# Fitting a minibinder to a bacterial chemotaxis protein

This site on a bacterial chemotaxis protein poses a mixed chemical problem. Its helices and loops present leucines and tyrosines alongside backbone groups and charged side chains, so a binder must cover greasy surface while satisfying polar neighbours.

Target sequence: MKNRHASIKSKFTALENQFLNTFFSGIYISAKEFINIGKKVDIPMSMNSRELLIKELLNKSDANGTLQQTTQLLNILIKERVATYHALSKDYPGAASTLAGLAQKANATASLLVKEVKGNPYE

Starting binder, 68 residues: MSEREERRRAMIALLADFAERASSGGSVSEEDLRDLARFLSRNGFDDFFESGPITAASVRRYLRRLQQ

In silico complex, binder last:
């Protein structure tokens, strides 16, 4: 009864967890932002938890053949955060170490995104 | 400006940006506030809030101050 959407089979569990765990990812992508990406790739989604939205987005994008487009849209959001961290580091040099840590995590998240999309053979 | 104050201003700018991106109809959901609180707590900004974990309520209070 607890979380019906937790039973949805997923090929992208590691990537989903990365987007959900803001400590490891160094970024925050909102439920609204996931919904907006879904609209762009013809996967309409109702407001729901981030967990259910990213799971639906990735797995339906793969099934629909739009995973590359979804990946590009997610990567754009990640790179926007990296640019923000860079800009703030210039404005606030005393925060540069903290912001560089965030940028490093965000870039690692972008790398995981590419890896999981390319290297996830179905069995 | 001190290093701590610069980190605080960076935090405020990040929070404002993330809240704007999360906002729907001019408000941020409770779940998003909790996620933003976790982001701030785990990424080096917890010393700008009262002792204990950053909460959705403390994030909401900060956001209201930014809009005044």
């Amino acid at each position: 009864m607890k979380n019906r959407h937790a039973s949805i089979k997923s090929k992208f569990t590691a990537l989903e967890n990365q987007f959900l765990n803001t400590f490891f990812s160094g970024i925050y992508i909102s439920a609204k932002e996931f919904i907006n990406i879904g609209k762009k790739v013809d996967i309409p989604m109702s407001m729901n938890s981030r967990e259910l939205l990213i799971k639906e987005l990735l797995n339906k994008s793969d099934a629909n053949g739009t995973l590359q487009q979804t990946t590009q849209l997610l990567n754009i959001l990640i790179k926007e955060r990296v640019a923000t961290y860079h800009a703030l580091s210039k404005d606030y040099p005393g925060a540069a170490s903290t912001l560089a840590g965030l940028a490093q995590k965000a870039n690692a998240t972008a790398s995981l995104l590419v890896k999981e999309v390319k290297g996830n053979p179905y069995e | 400006m001190s290093e701590r104050e610069e980190r605080r201003r960076a935090m405020i700018a990040l929070l404002a940006d993330f809240a704007e991106r999360a906002s729907s109809g001019g408000s941020v959901s409770e779940e998003d506030l909790r996620d933003l609180a976790r982001f701030l707590s785990r990424n080096g900004f917890d010393d700008f809030f009262e002792s204990g974990p950053i909460t959705a309520a403390s994030v909401r209070r900060y956001l209201r101050r930014l809009q005044q």

All structures and effects on binding described here are computed predictions, not measurements. Changes are always in the binder, and target residues are identified as such.

## Candidate 1

Q: Does D32K+R42M cost any predicted binding?

A: Yes, a great deal. In the starting design, D32 hydrogen-bonds to target Y28 and R42 rests against target F23. The variant cannot be placed reliably, so contacts do not explain the loss, though the charge reversal is a plausible contributor.

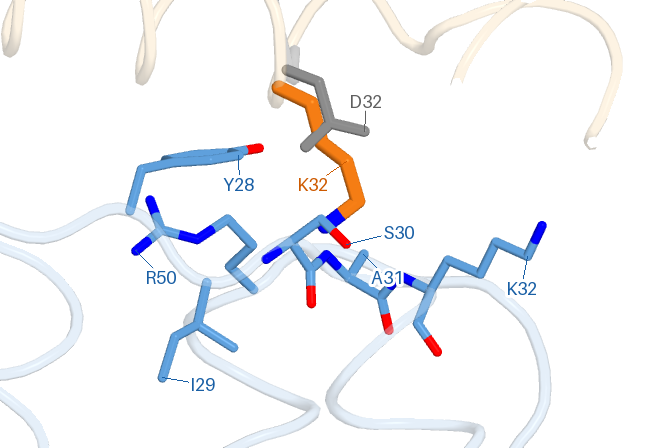
D32K is overlaid on the earlier pose near target Y28 and R50, with the old side chain gray, the new orange and target residues blue. Only one of the repeated predictions is pictured each time, with dashes for its possible hydrogen bonds; the description keeps to bonds found in a majority of the models.

## Candidate 2

Q: If built, would D35L+F45T bind better than the best design so far?

A: Probably not; it is predicted to fall far short. L35 still touches target Y28 but cannot form aspartate's salt bridge to target R50, and T45 loses phenylalanine's contact with target T98. The binder shifts, breaking links to target K32 and E33.

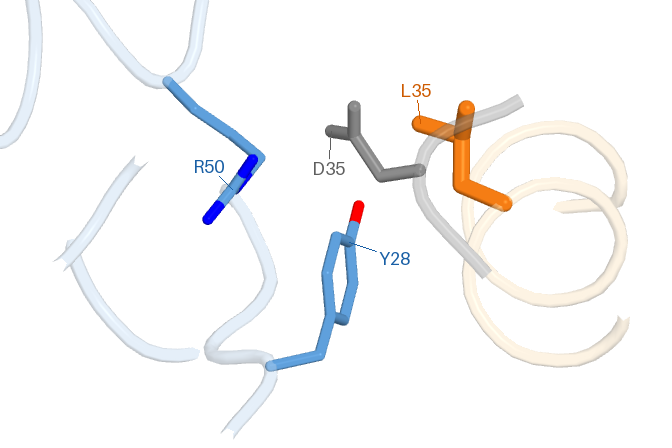
D35L is shown with target Y28 and R50.

## Candidate 3

Q: Is R9F+F39I a predicted improvement?

A: No, it is a large step backward. R9 originally lies against target Y92, while F39 nestles among target T22, G26, I27 and L102. Isoleucine may fill that space poorly, but without a dependable pose this remains an inference.

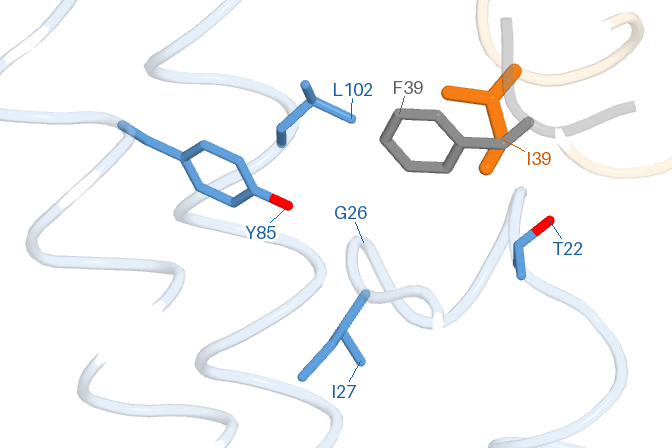
F39I is shown with target T22, G26, I27 and L102.

## Candidate 4

Q: Does L14V+F39N hurt or help modelled binding?

A: It hurts badly. Valine shortens the side chain that meets target Y85 and L88, and asparagine replaces the ring beside target I27 and L102 with a small polar group. Lost hydrophobic packing is a reasonable guess, although no reliable complex emerges.

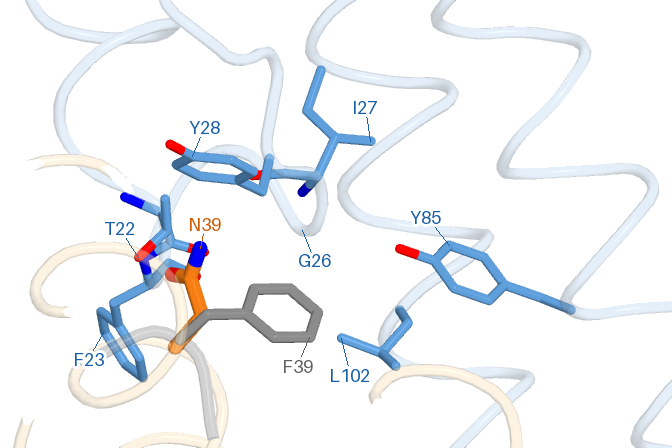
F39N is overlaid on the earlier pose near target T22, I27 and L102.

## Candidate 5

Q: Is L14F+F18L expected to reinforce the interaction?

A: No, it is likely to undermine it severely. L14 contacts target Y85 and L88, and F18 contacts target Y28 and R81. Swapping them leaves the binder's placement uncertain despite an unchanged composition, suggesting that shape matters as well as greasiness.

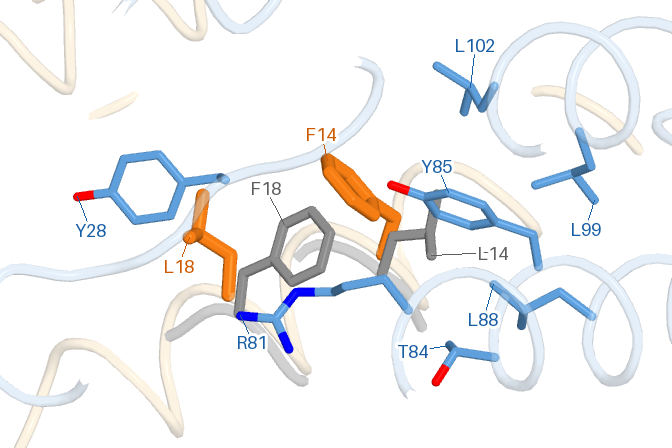
L14F+F18L is shown with target Y28, R81, Y85 and L88.

## Candidate 6

Q: Does F39I+R42F cost any predicted binding?

A: Yes, the loss is large. I39 touches target T22 and Y28 but gives up target G26, I27 and L102, while F42 lacks arginine's contact with target F23. The binder moves, and its first helix loses packing too. Either change could be responsible.

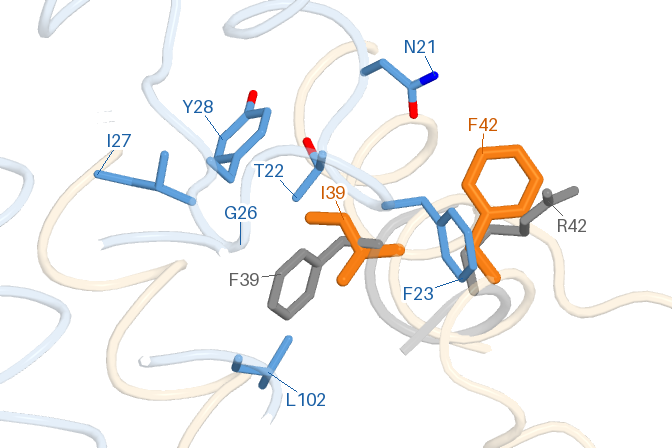
F39I+R42F is shown with target T22, F23, Y28 and L102.

## Candidate 7

Q: If built, would D32P+D35N beat the best design so far?

A: Probably not; its computed binding is far weaker. The changes remove the carboxylates that bond to target Y28 and R50, and proline may also disturb the second helix. There is no trustworthy pose to test these explanations.

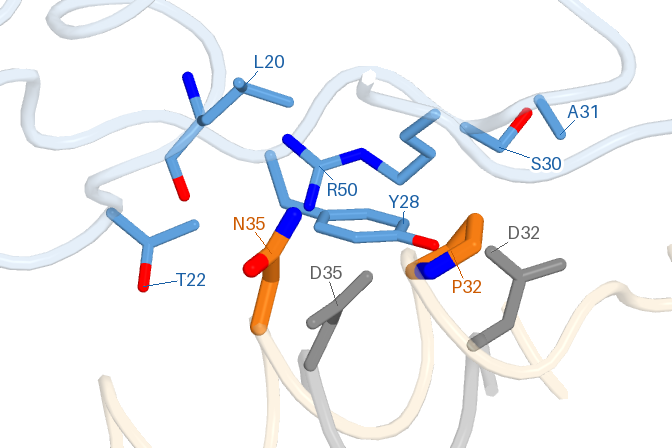
D32P+D35N is overlaid on the earlier pose near target Y28 and R50.

## Candidate 8

Q: Is A13I+D35E a predicted improvement?

A: No, it is on par. I13 keeps alanine's contact with target L88 and adds target Y92. E35 preserves the packing against target Y28 and the salt bridge to target R50, suggesting that either acid serves. Neither change is carried forward.

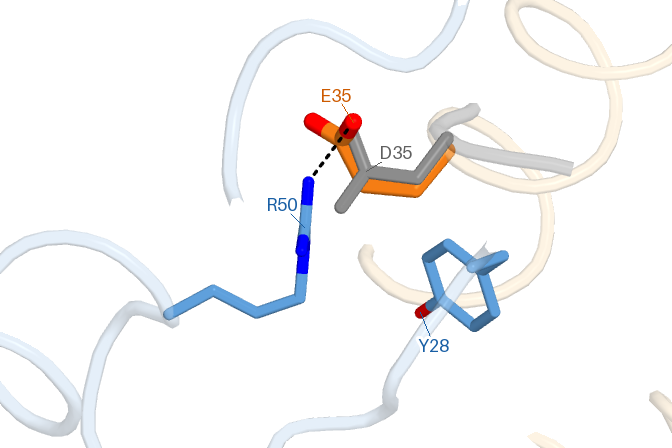
D35E is shown with target Y28 and R50.

## Candidate 9

Q: Does E6D+R42V hurt or help modelled binding?

A: It helps, and both changes are kept. D6 retains contact with target Y92 and the hydrogen bond to the backbone of target G94, and adds target A95. V42 touches target T22 as well as F23. The shorter side chains may fit more snugly, outweighing R21's lost packing and S23's lost backbone bond to target K32.

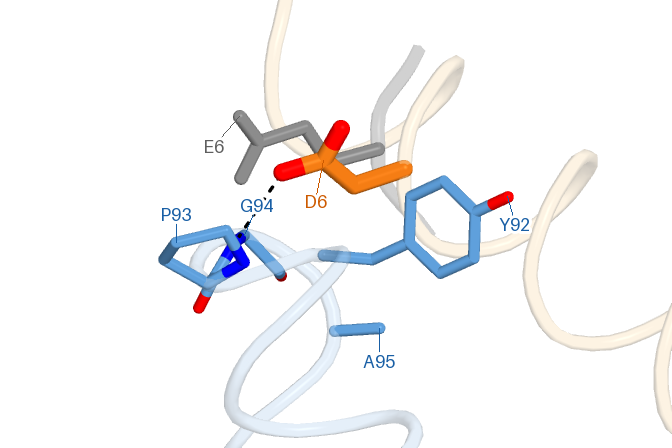
E6D is shown with target Y92, G94 and A95.

## Candidate 10

Q: Is R9K+D32E expected to reinforce the interaction?

A: Yes, it likely does, and both changes join the best design so far. K9 meets target Y92 as arginine did. By now D32 hydrogen-bonds to target Y28 and the backbone of target A31, and touches target S30. E32 keeps all this and also packs against target Y28. Its extra methylene may help, though its effect is not isolated.

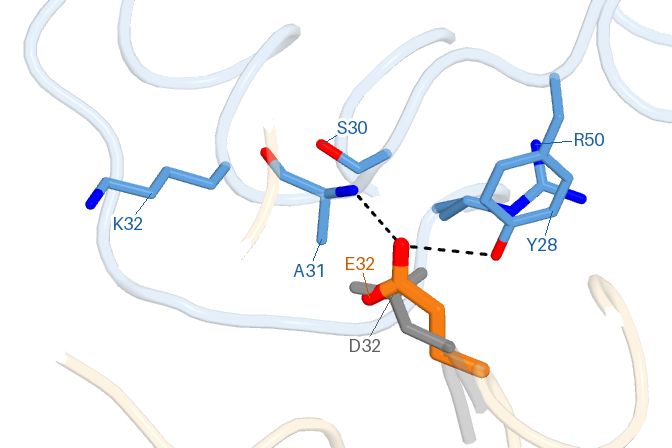
D32E is shown with target Y28, S30 and A31.

## Candidate 11

Q: Does L36I+F39W cost any predicted binding?

A: Yes, a lot. I36 loses leucine's contact with target Y28. W39 keeps target T22 and L102 but leaves target G26, I27 and Y28. Altered branching and a bulkier ring together seem to spoil the fit against this loop.

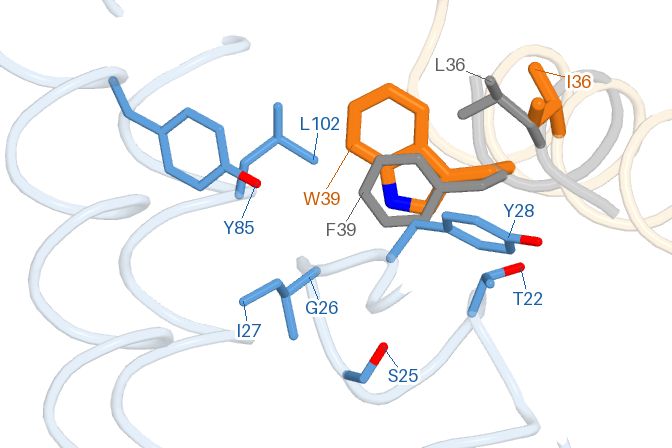
L36I+F39W is shown with target G26, I27, Y28 and L102.

## Candidate 12

Q: If built, would F18H+F39W beat the best design so far?

A: Probably not; it is predicted to fall short. H18 keeps target Y28 but loses target S30, and W39 gives up only target G26. The setback is milder than in candidate 11, so tryptophan's fit may depend on the accompanying change.

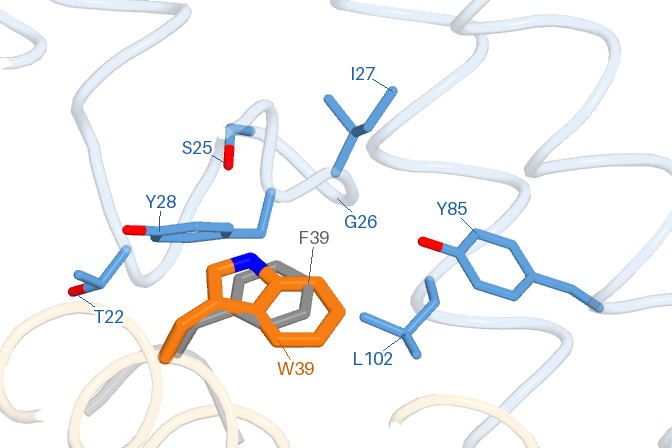
F39W is shown with target T22, G26, I27, Y28 and L102.

## Candidate 13

Q: Is D6V+A22D a predicted improvement?

A: No, it is a step backward. V6 stays against target Y92 and G94 but loses target A95 and the hydrogen bond to the target backbone, which its side chain cannot make. D22 trades alanine's contact with target E33 for target K32 and a hydrogen bond to target S30. Either change may contribute.

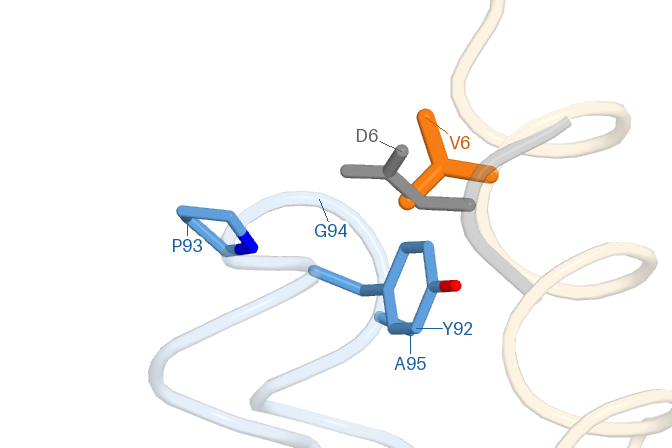
D6V is shown with target Y92, G94 and A95.

## Candidate 14

Q: Does R7A+F45M hurt or help modelled binding?

A: It hurts greatly. R7 lies along target A95 and T98, whereas A7 only grazes the former. M45 keeps target T98 but loses target L102. Both changes strip packing from the same target helix, which probably explains the decline.

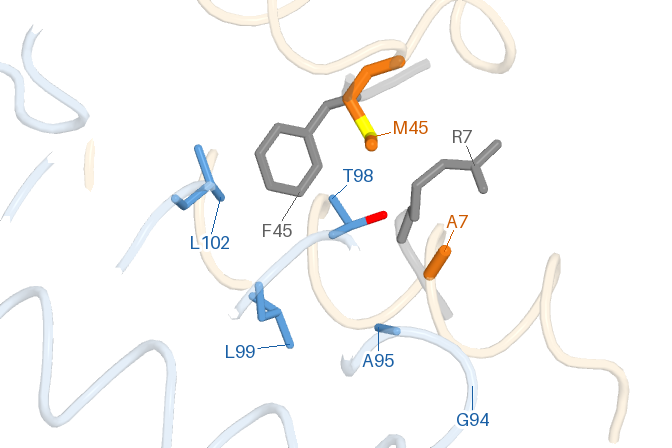
R7A+F45M is shown with target A95, T98 and L102.

## Candidate 15

Q: Is A22G+L36A expected to reinforce the interaction?

A: No, it likely weakens it. G22 leaves target E33 and merely brushes target S30 and K32. A36 still touches target Y28, but binder E32 loses its hydrogen bonds to that tyrosine. The larger originals may help hold this region in position.

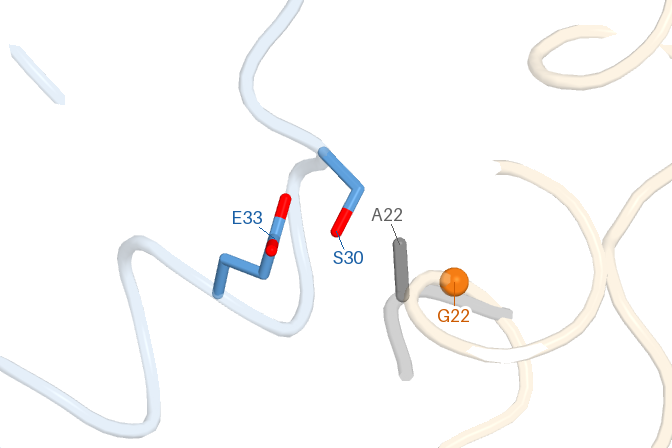
A22G is shown with target S30 and E33.

## Candidate 16

Q: Does E3N+E32I cost any predicted binding?

A: Yes, the drop is steep. N3 touches target G94 as glutamate did, but I32 makes no lasting contact, abandoning target Y28, S30 and A31. Losing the carboxylate's hydrogen bonds is the likelier cause, though it is not tested alone.

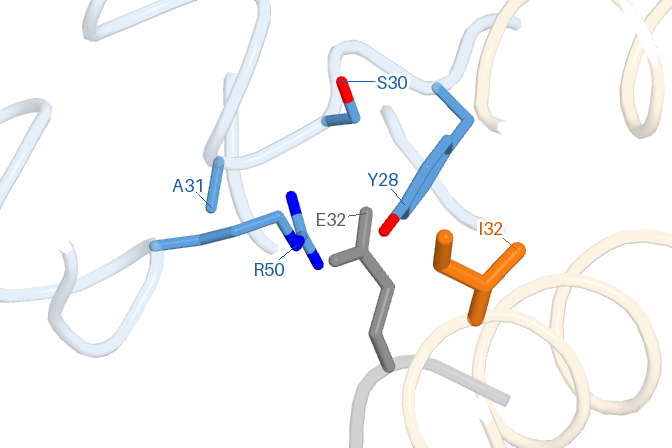
E32I is shown with target Y28, S30 and A31.

## Candidate 17

Q: If built, would F39I+N43Y beat the best design so far?

A: Probably not; it is predicted to bind far less well. Of phenylalanine's partners, I39 retains only target T22. Y43 lies against target T98, L102 and K105 but lacks asparagine's hydrogen bonds to target K105 and the backbone of target T22. The added packing apparently cannot offset these losses.

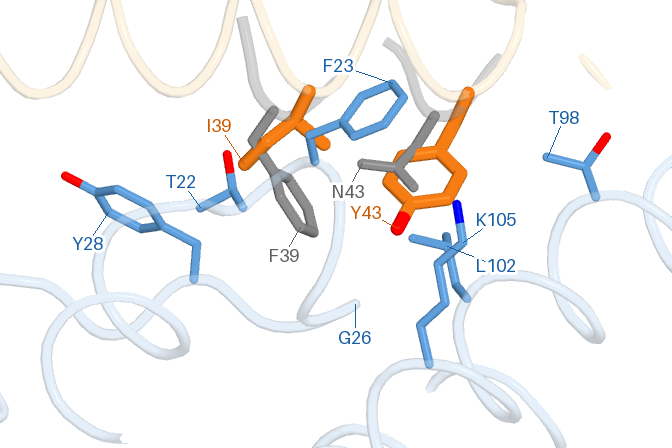
F39I+N43Y is shown with target T22, L102 and K105.

## The resulting design

Candidate 10 is the best overall. It carries E6D+R9K+D32E+R42V and is predicted to bind far better than the start, with a confidently modelled interface.

Final sequence: MSEREDRRKAMIALLADFAERASSGGSVSEEELRDLARFLSVNGFDDFFESGPITAASVRRYLRRLQQ

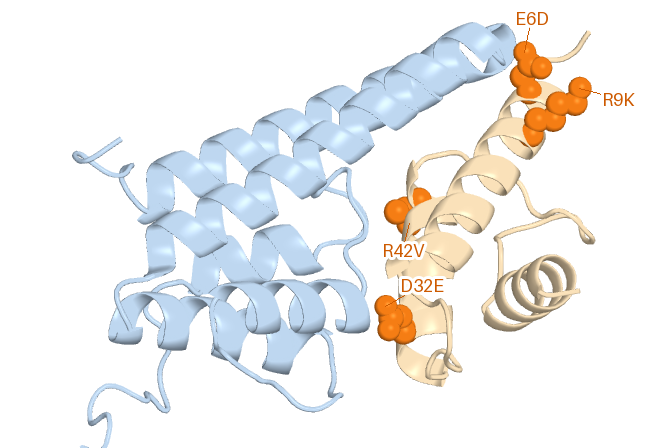
The final complex shows the target in pale blue and the binder in pale orange, with side chains that differ from the start as orange spheres.

## What this target wants

Because the changes come in pairs, preferences at single positions are inferences. Around target Y28, the predictions favor hydrophobic packing from F18, L36 and F39, with F39 spanning the target loop and target L102. They favor acids alongside: E32 to hydrogen-bond with target Y28 and A31, and aspartate or glutamate at binder position 35 to pair with target R50.

Along the target helices, they favor L14 against target Y85 and L88, and the long R7 and aromatic F45 around target T98. Short polar D6 and N43 bond to the target backbone, while K9 meets target Y92 and compact V42 covers target T22 and F23.

The predictions argue against removing the acids at binder positions 6, 32 and 35, shrinking R7, or reshaping the hydrophobic side chains at 14, 18, 36 and 45. The most repeated warning concerns F39: every candidate that replaces it, whether with isoleucine, asparagine or tryptophan, is predicted to bind less well.